Engineer: The site on WD repeat protein 61-like protein mixes an exposed strand edge, whose backbone needs hydrogen-bond partners, with greasy side chains and nearby charges. How does a minibinder cover all that?

The target is MSVAYSKQGGYLASGSESGAVHVFDVASGRLVATLTGHNMPVRSLSFSPDGRFLVSASDDKRIHMYDVAHSSLVAALSGHSSWVLSVAWAPTTSGSGPVDHVASGSSDKKVKLWDIRGKSCLHTFDGHADQVWGVAYNEDGTRLASVSDDKSIRIYSCK

The starting binder is SLFEELAEKVKKFMEENGYEQEKPGESDDSDYLKIEFVASNGEVVDQYRFRTPGKMSREELLELMEELLKN

Folding the sequences together gives this model.
């Protein structure tokens, strides 16, 4: 089971082994959305900084983007050749328009950067020698890190 | 450079938390962790290897990764 929290949106999301994603309003505890699309386990979830969107990583090799308020799948990203184990939405650090970059880590040993709005892969880092099961950005989005079964942590500079 | 400052902070953090940096030629079968700094073009521009007190779980490594990002 995977979980994510959005303080800005007031949501908690959980991903299931069936592929369903459930979103709860934290204040009331009510289920406010059931997001469908994946049919295999959801391994990781990450909200956009404003809480409006949620990305999910699944064993189906896909990353999905959902619009939480409308309970709808708005993008599916393909490119990983195995389970997608981790996904992270880049924080926004400036007042200029939203930065919709997402990072992913996979059993295919790759870290990928995505333009989620443009639905395209921006870059692939192929330096890990084993599964990449964790990715995360620092608070201002200037750095990304990945961790792998190859016993390494990689730290990337984000322009 | 940006990576030089970050690398020094990371090394200091690792030492303060009890991770001993491995010396050249000292590597054996002991448990370790590599920290690698990667430029935007995918090149590793610096790397360090630290002994760990045992095999680290995925959860422990994830927590360490997140702590490294705070510094």
């Amino acid at each position: 089971m995977s979980v994510a929290y959005s303080k800005q949106g007031g949501y908690l999301a959980s991903g299931s082994e069936s592929g369903a994603v459930h979103v709860f309003d934290v204040a009331s505890g009510r289920l406010v959305a059931t997001l469908t699309g994946h049919n295999m386990p959801v391994r990781s979830l990450s909200f956009s900084p404003d809480g409006r969107f949620l990305v999910s990583a699944s064993d189906d090799k896909r990353i999905h983007m959902y619009d939480v308020a409308h309970s709808s799948l708005v993008a599916a990203l393909s490119g990983h050749s195995s389970w997608v184990l981790s996904v992270a939405w880049a924080p926004t650090t400036s007042g200029s328009g939203p930065v919709d970059h997402v990072a992913s880590g996979s059993s295919d040993k790759k870290v990928k950067l995505w333009d989620i709005r443009g639905k395209s892969c921006l870059h692939t880092f192929d330096g890990h020698a084993d599964q990449v099961w964790g990715v995360a950005y620092n608070e201002d989005g200037t750095r990304l890190a990945s961790v792998s079964d190859d016993k390494s942590i990689r730290i990337y500079s984000c322009k | 450079s940006l990576f030089e400052e970050l690398a020094e902070k990371v090394k200091k953090f690792m030492e303060e938390n009890g991770y001993e940096q491995e010396k050249p030629g000292e590597s054996d079968d002991s448990d370790y962790l590599k920290i690698e700094f990667v430029a935007s073009n995918g090149e590793v521009v610096d790397q360090y290897r630290f002994r760990t007190p045992g095999k680290m779980s995925r959860e422990e490594l994830l927590e360490l990764m997140e702590e490294l990002l705070k510094n």

Analyst: Its first strand pairs with target K151, I153 and I155, while its second helix covers the surface around W133, A145 and V147. Residues numbered up to 71 are the binder's, and higher ones the target's. All structures and outcomes here are computed, with no experimental confirmation.

Engineer: In the first round, would K34->D with V38->A, both on the strand, bind better or worse?

Analyst: Neither; predicted binding is about the same. Both positions keep their backbone hydrogen bonds, which may explain the tolerance. A38 loses F125 but adds a backbone bond to S157.

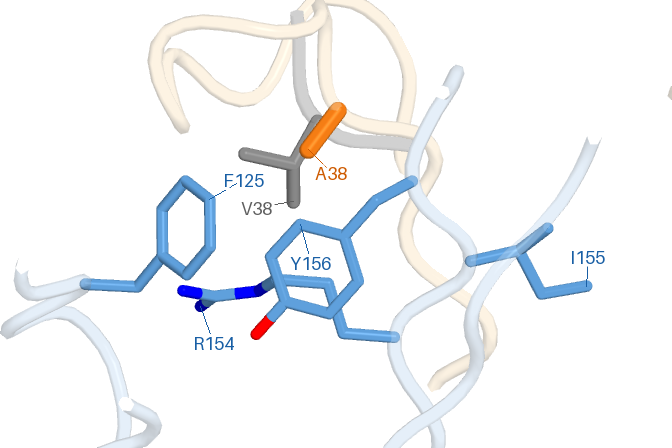
V38->A beside target F125, R154, I155 and Y156, with the old side chain gray, the new one orange and the target's residues blue. These views use one predicted model apiece and draw its polar contacts as dashes; the description keeps to bonds found in a majority of the models.

Engineer: Claim: V38->A with N41->S, in a loop, makes a better binder. Agree or disagree?

Analyst: Disagree; it is modelled as about equal. A38 makes the same trade, and S41 forms a backbone hydrogen bond to H123, which N41 only grazes.

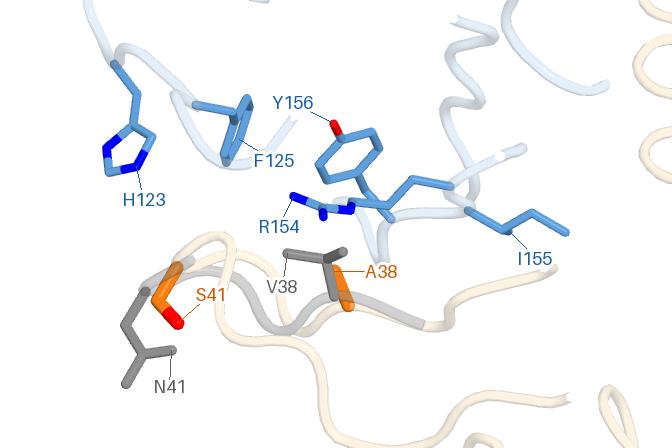
V38->A and N41->S with target H123, F125, R154 and Y156.

Engineer: Tell me plainly whether E16->A in the first helix, with I35->V on the strand, helps or harms.

Analyst: Neither, in the prediction. Position 16 has no lasting target contact, and both isoleucine and valine at 35 only brush I153 and I155.

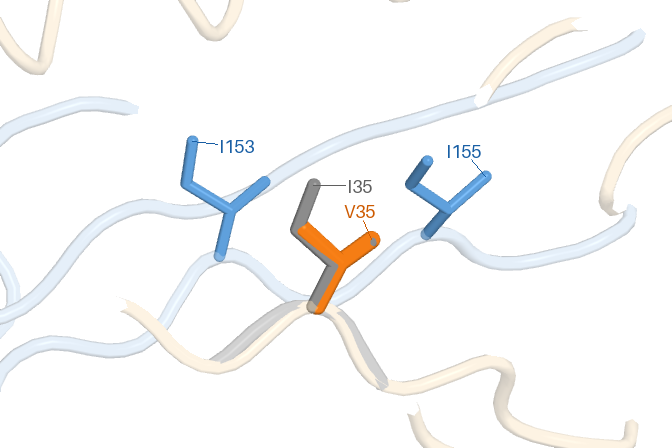
I35->V near target I153 and I155.

Engineer: Is F37->H on the strand, with M65->R in the second helix, better or worse?

Analyst: Predicted binding is worse. H37 exchanges nonpolar contact with I155 for a hydrogen bond to S157. R65 reaches A136 but loses G134, V135, S146 and I153. Putting a charge against this largely nonpolar surface is plausibly costly, though either substitution could be responsible.

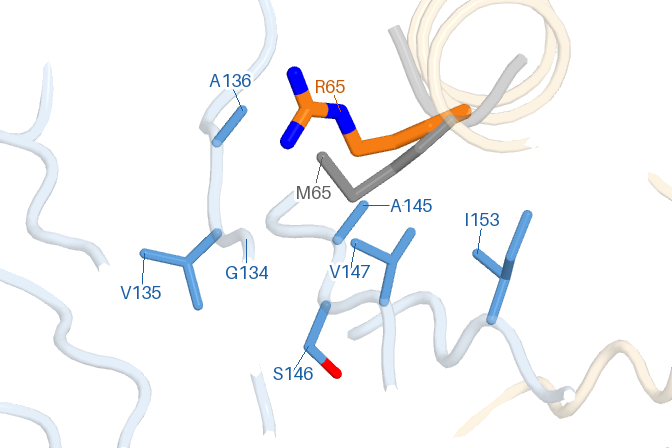
M65->R among target G134, V135, A136, A145, V147 and I153.

Engineer: Strand substitution E36->K with second-helix L61->V improves binding. Agree?

Analyst: Disagree; the computed result is about equal. K36 replaces a salt bridge to R154 with a like charge but keeps the backbone pairing, suggesting the bridge is dispensable. V61 retains W133 and V147 and adds I153.

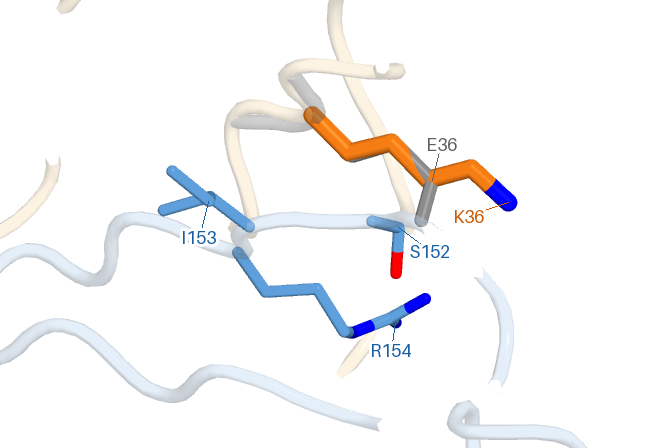
E36->K beside target S152, I153 and R154.

Engineer: Does E59->D with L61->V, both in the second helix, help or harm?

Analyst: Neither is expected. Shortening the acid removes only a glancing contact with W133, and V61 again supplies nonpolar cover.

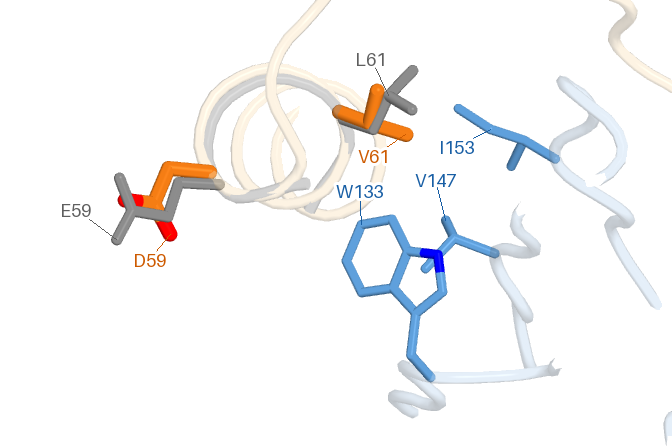
L61->V and E59->D near target W133, V147 and I153.

Engineer: Would L33->G with E36->Y, both on the strand, bind better or worse?

Analyst: Worse, by prediction. G33 gives up leucine's contacts with S152 and I153, and neighboring Y32 loses K151. Y36 lies against S152 and R154 without the salt bridge. Glycine may loosen the strand, but its effect is not isolated.

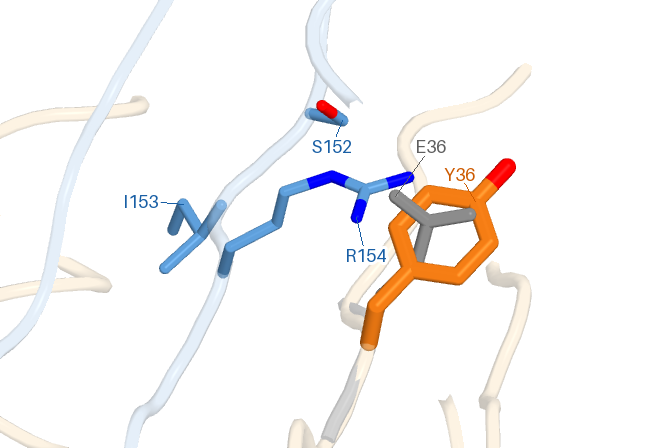
E36->Y beside target S152, I153 and R154.

Engineer: Claim: Y32->H with I35->M, also on the strand, is an improvement. Agree?

Analyst: Disagree; modelled binding is worse. Tyrosine rests against K151, whereas the smaller histidine hardly reaches it. M35 stays as peripheral as isoleucine, although losing a branched side chain could weaken the strand.

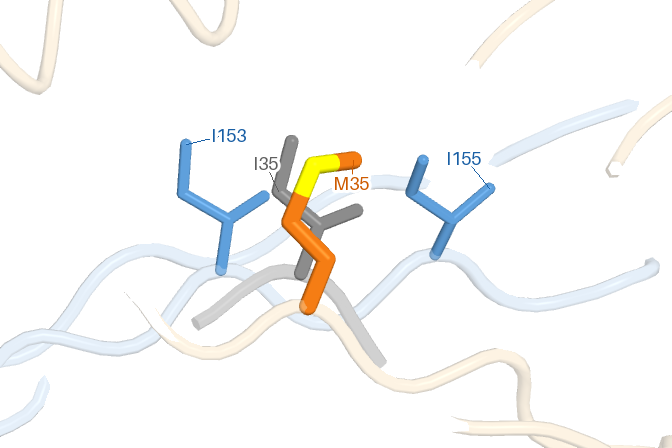
I35->M near target I153 and I155.

Engineer: Does L2->Y in the first helix, with strand substitution E36->F, help or harm?

Analyst: It helps predicted binding, and this becomes the parent sequence. Y2 settles against R143, which leucine only skims. F36 trades the salt bridge for contact with S152 while staying against R154. Aromatic rings can sit favorably against arginine, which may suit both positions. New backbone hydrogen bonds also link V38 to S157, and L69 and N71 to R143.

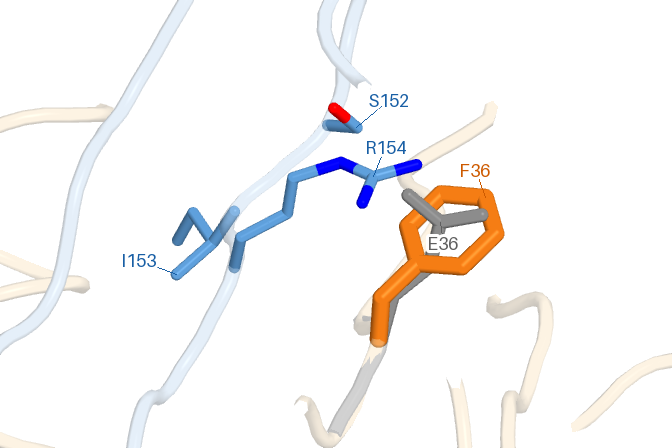
E36->F beside target S152, I153 and R154.

Engineer: Is Y32->W with F37->M, on the strand, better or worse than that parent?

Analyst: The prediction is worse. M37 still meets I155, but W32 largely loses K151, and L33 loses S152. Since histidine also slips from K151, tyrosine's particular shape may matter.

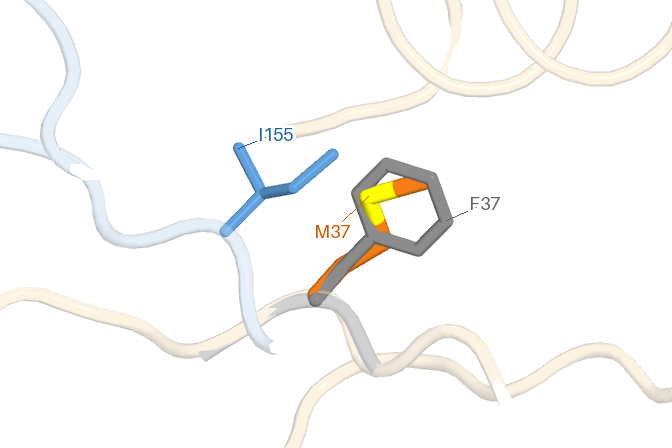
F37->M beside target I155.

Engineer: First-helix F3->L with loop substitution S40->E binds better. Agree or disagree?

Analyst: Disagree; it is predicted to be about equal. L3 keeps the contact with S157, and E40, like serine, stays at the fringe, forming no salt bridge with K159.

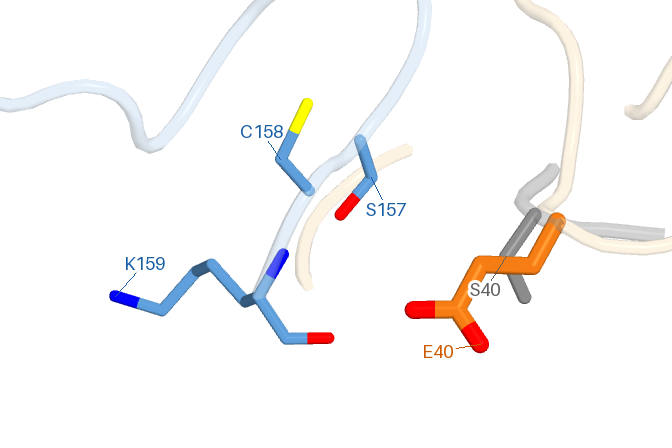
S40->E near target S157, C158 and K159.

Engineer: Plainly, does L33->Y with I35->F on the strand help or harm?

Analyst: It harms predicted binding greatly. Y33 leaves S152 and I153 for K151, which Y32 loses, while F35 presses against I153. The larger rings may crowd the strand out of its preferred fit.

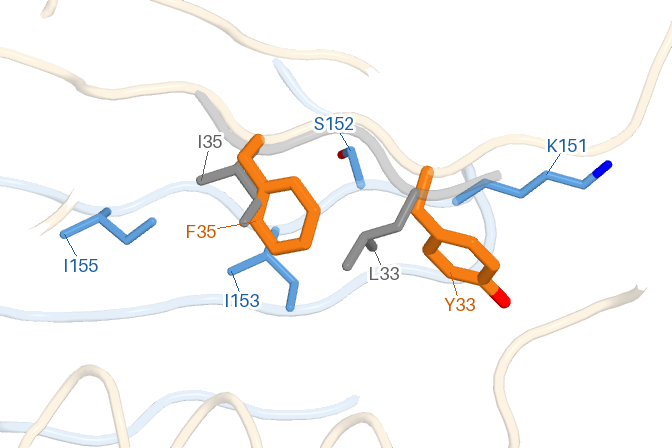
L33->Y and I35->F with target K151, S152, I153 and I155.

Engineer: Would V10->W in the first helix, with G42->Y in a loop, bind better or worse?

Analyst: Far worse, as modelled. W10 gains firm contact with I155, and Y42 with H123 and F125, while V38 loses R154 and M65 loses G134 and V135. These shifts hardly explain so large a drop; the bulk may strain the binder's fold.

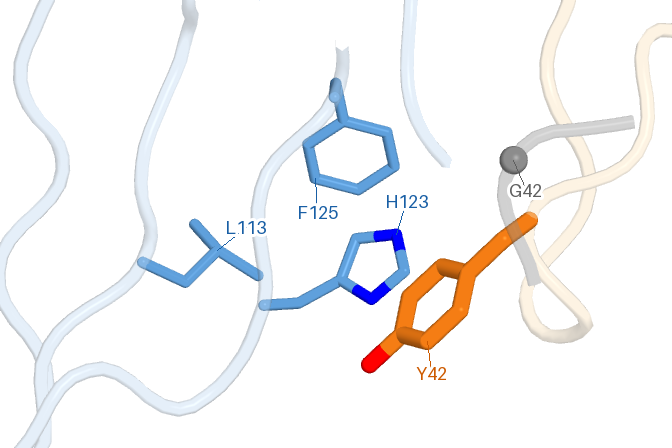
G42->Y near target L113, H123 and F125.

Engineer: Claim: L62->R in the second helix, with N71->Q at the terminus, binds better. Agree?

Analyst: Agree; predicted binding improves, making this the parent sequence. R62 keeps leucine's contact with W133 and adds a hydrogen bond to its backbone, as arginine's long stem and polar tip allow. Q71 loses the backbone bond to R143. R62 is the likelier contributor, but neither substitution appears alone.

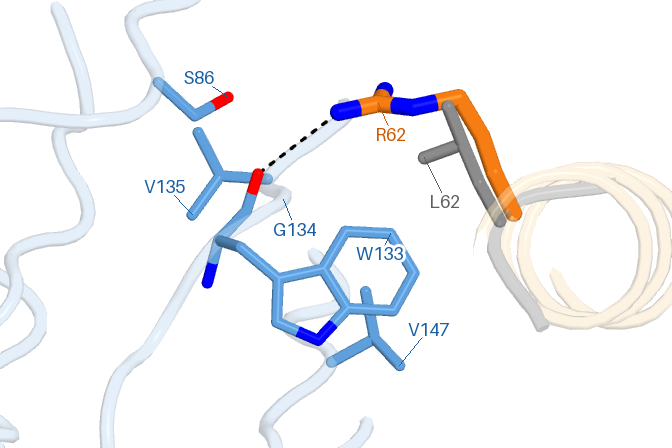
L62->R with target S86, W133, G134, V135 and V147.

Engineer: Does strand substitution F37->L, with N41->S in the loop, help or harm?

Analyst: Neither, really, in the model. L37 maintains contact with I155, so a ring seems unnecessary there. S41, like asparagine, only brushes H123.

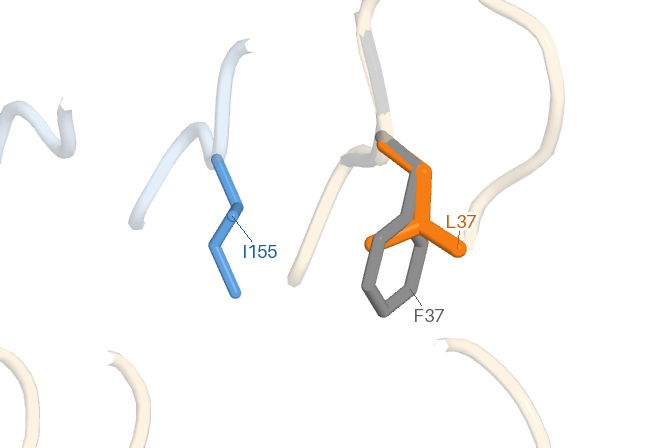
F37->L beside target I155.

Engineer: Is K34->D on the strand, with L61->M in the second helix, better or worse?

Analyst: Neither; expected binding is about the same. D34 preserves the backbone pairing. M61 reaches beyond W133 to V147, K151 and I153, but L33 loses S152 and I153, perhaps offsetting that gain.

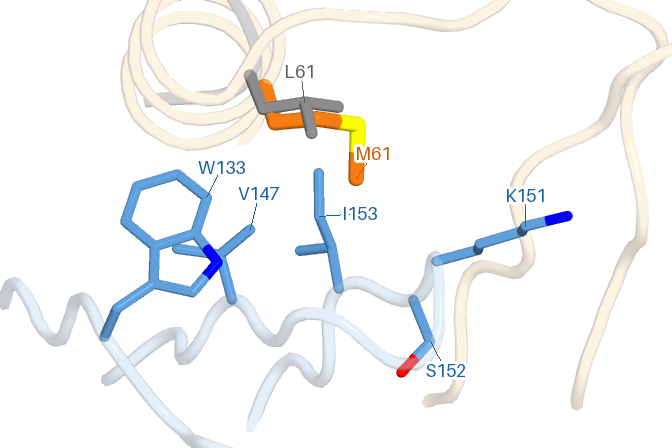
L61->M among target W133, V147, K151, S152 and I153.

Engineer: Which design comes out best overall?

Analyst: The one carrying L2->Y, E36->F, L62->R and N71->Q. It is predicted to bind better than the start, with a confidently modelled interface.

Its sequence is SYFEELAEKVKKFMEENGYEQEKPGESDDSDYLKIFFVASNGEVVDQYRFRTPGKMSREELRELMEELLKQ

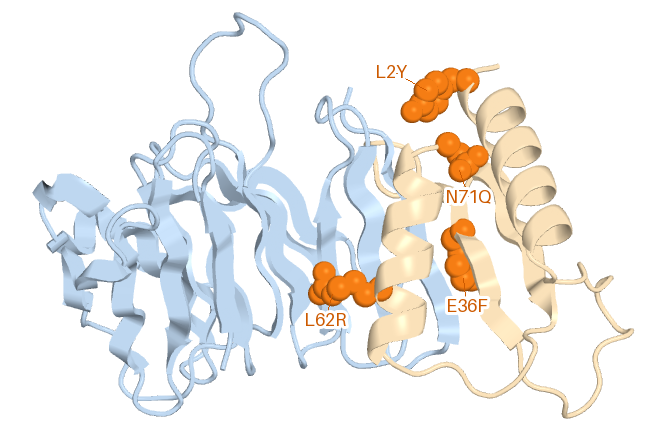
The final complex, with the target pale blue, the binder pale orange and side chains that differ from the start as orange spheres.

Engineer: What does this target want from a binder?

Analyst: The predictions favor backbone pairing from binder positions 34, 36 and 38 to target K151, I153, I155 and S157, with some freedom in those side chains. Beside it, they favor Y32 against K151, L33 against I153, and phenylalanine or leucine at 37 against I155. The second helix supplies nonpolar cover through position 61, L64, M65, L68 and L69, while R58 forms a salt bridge with target D149.

The best design also places aromatics at 2 and 36 against target arginines, and arginine at 62 against W133. Because substitutions come in pairs, individual credit and blame remain uncertain. The predictions argue against replacing Y32 or L33, putting arginine at 65, or adding bulky rings at 10, 35 and 42, even where those make new contacts.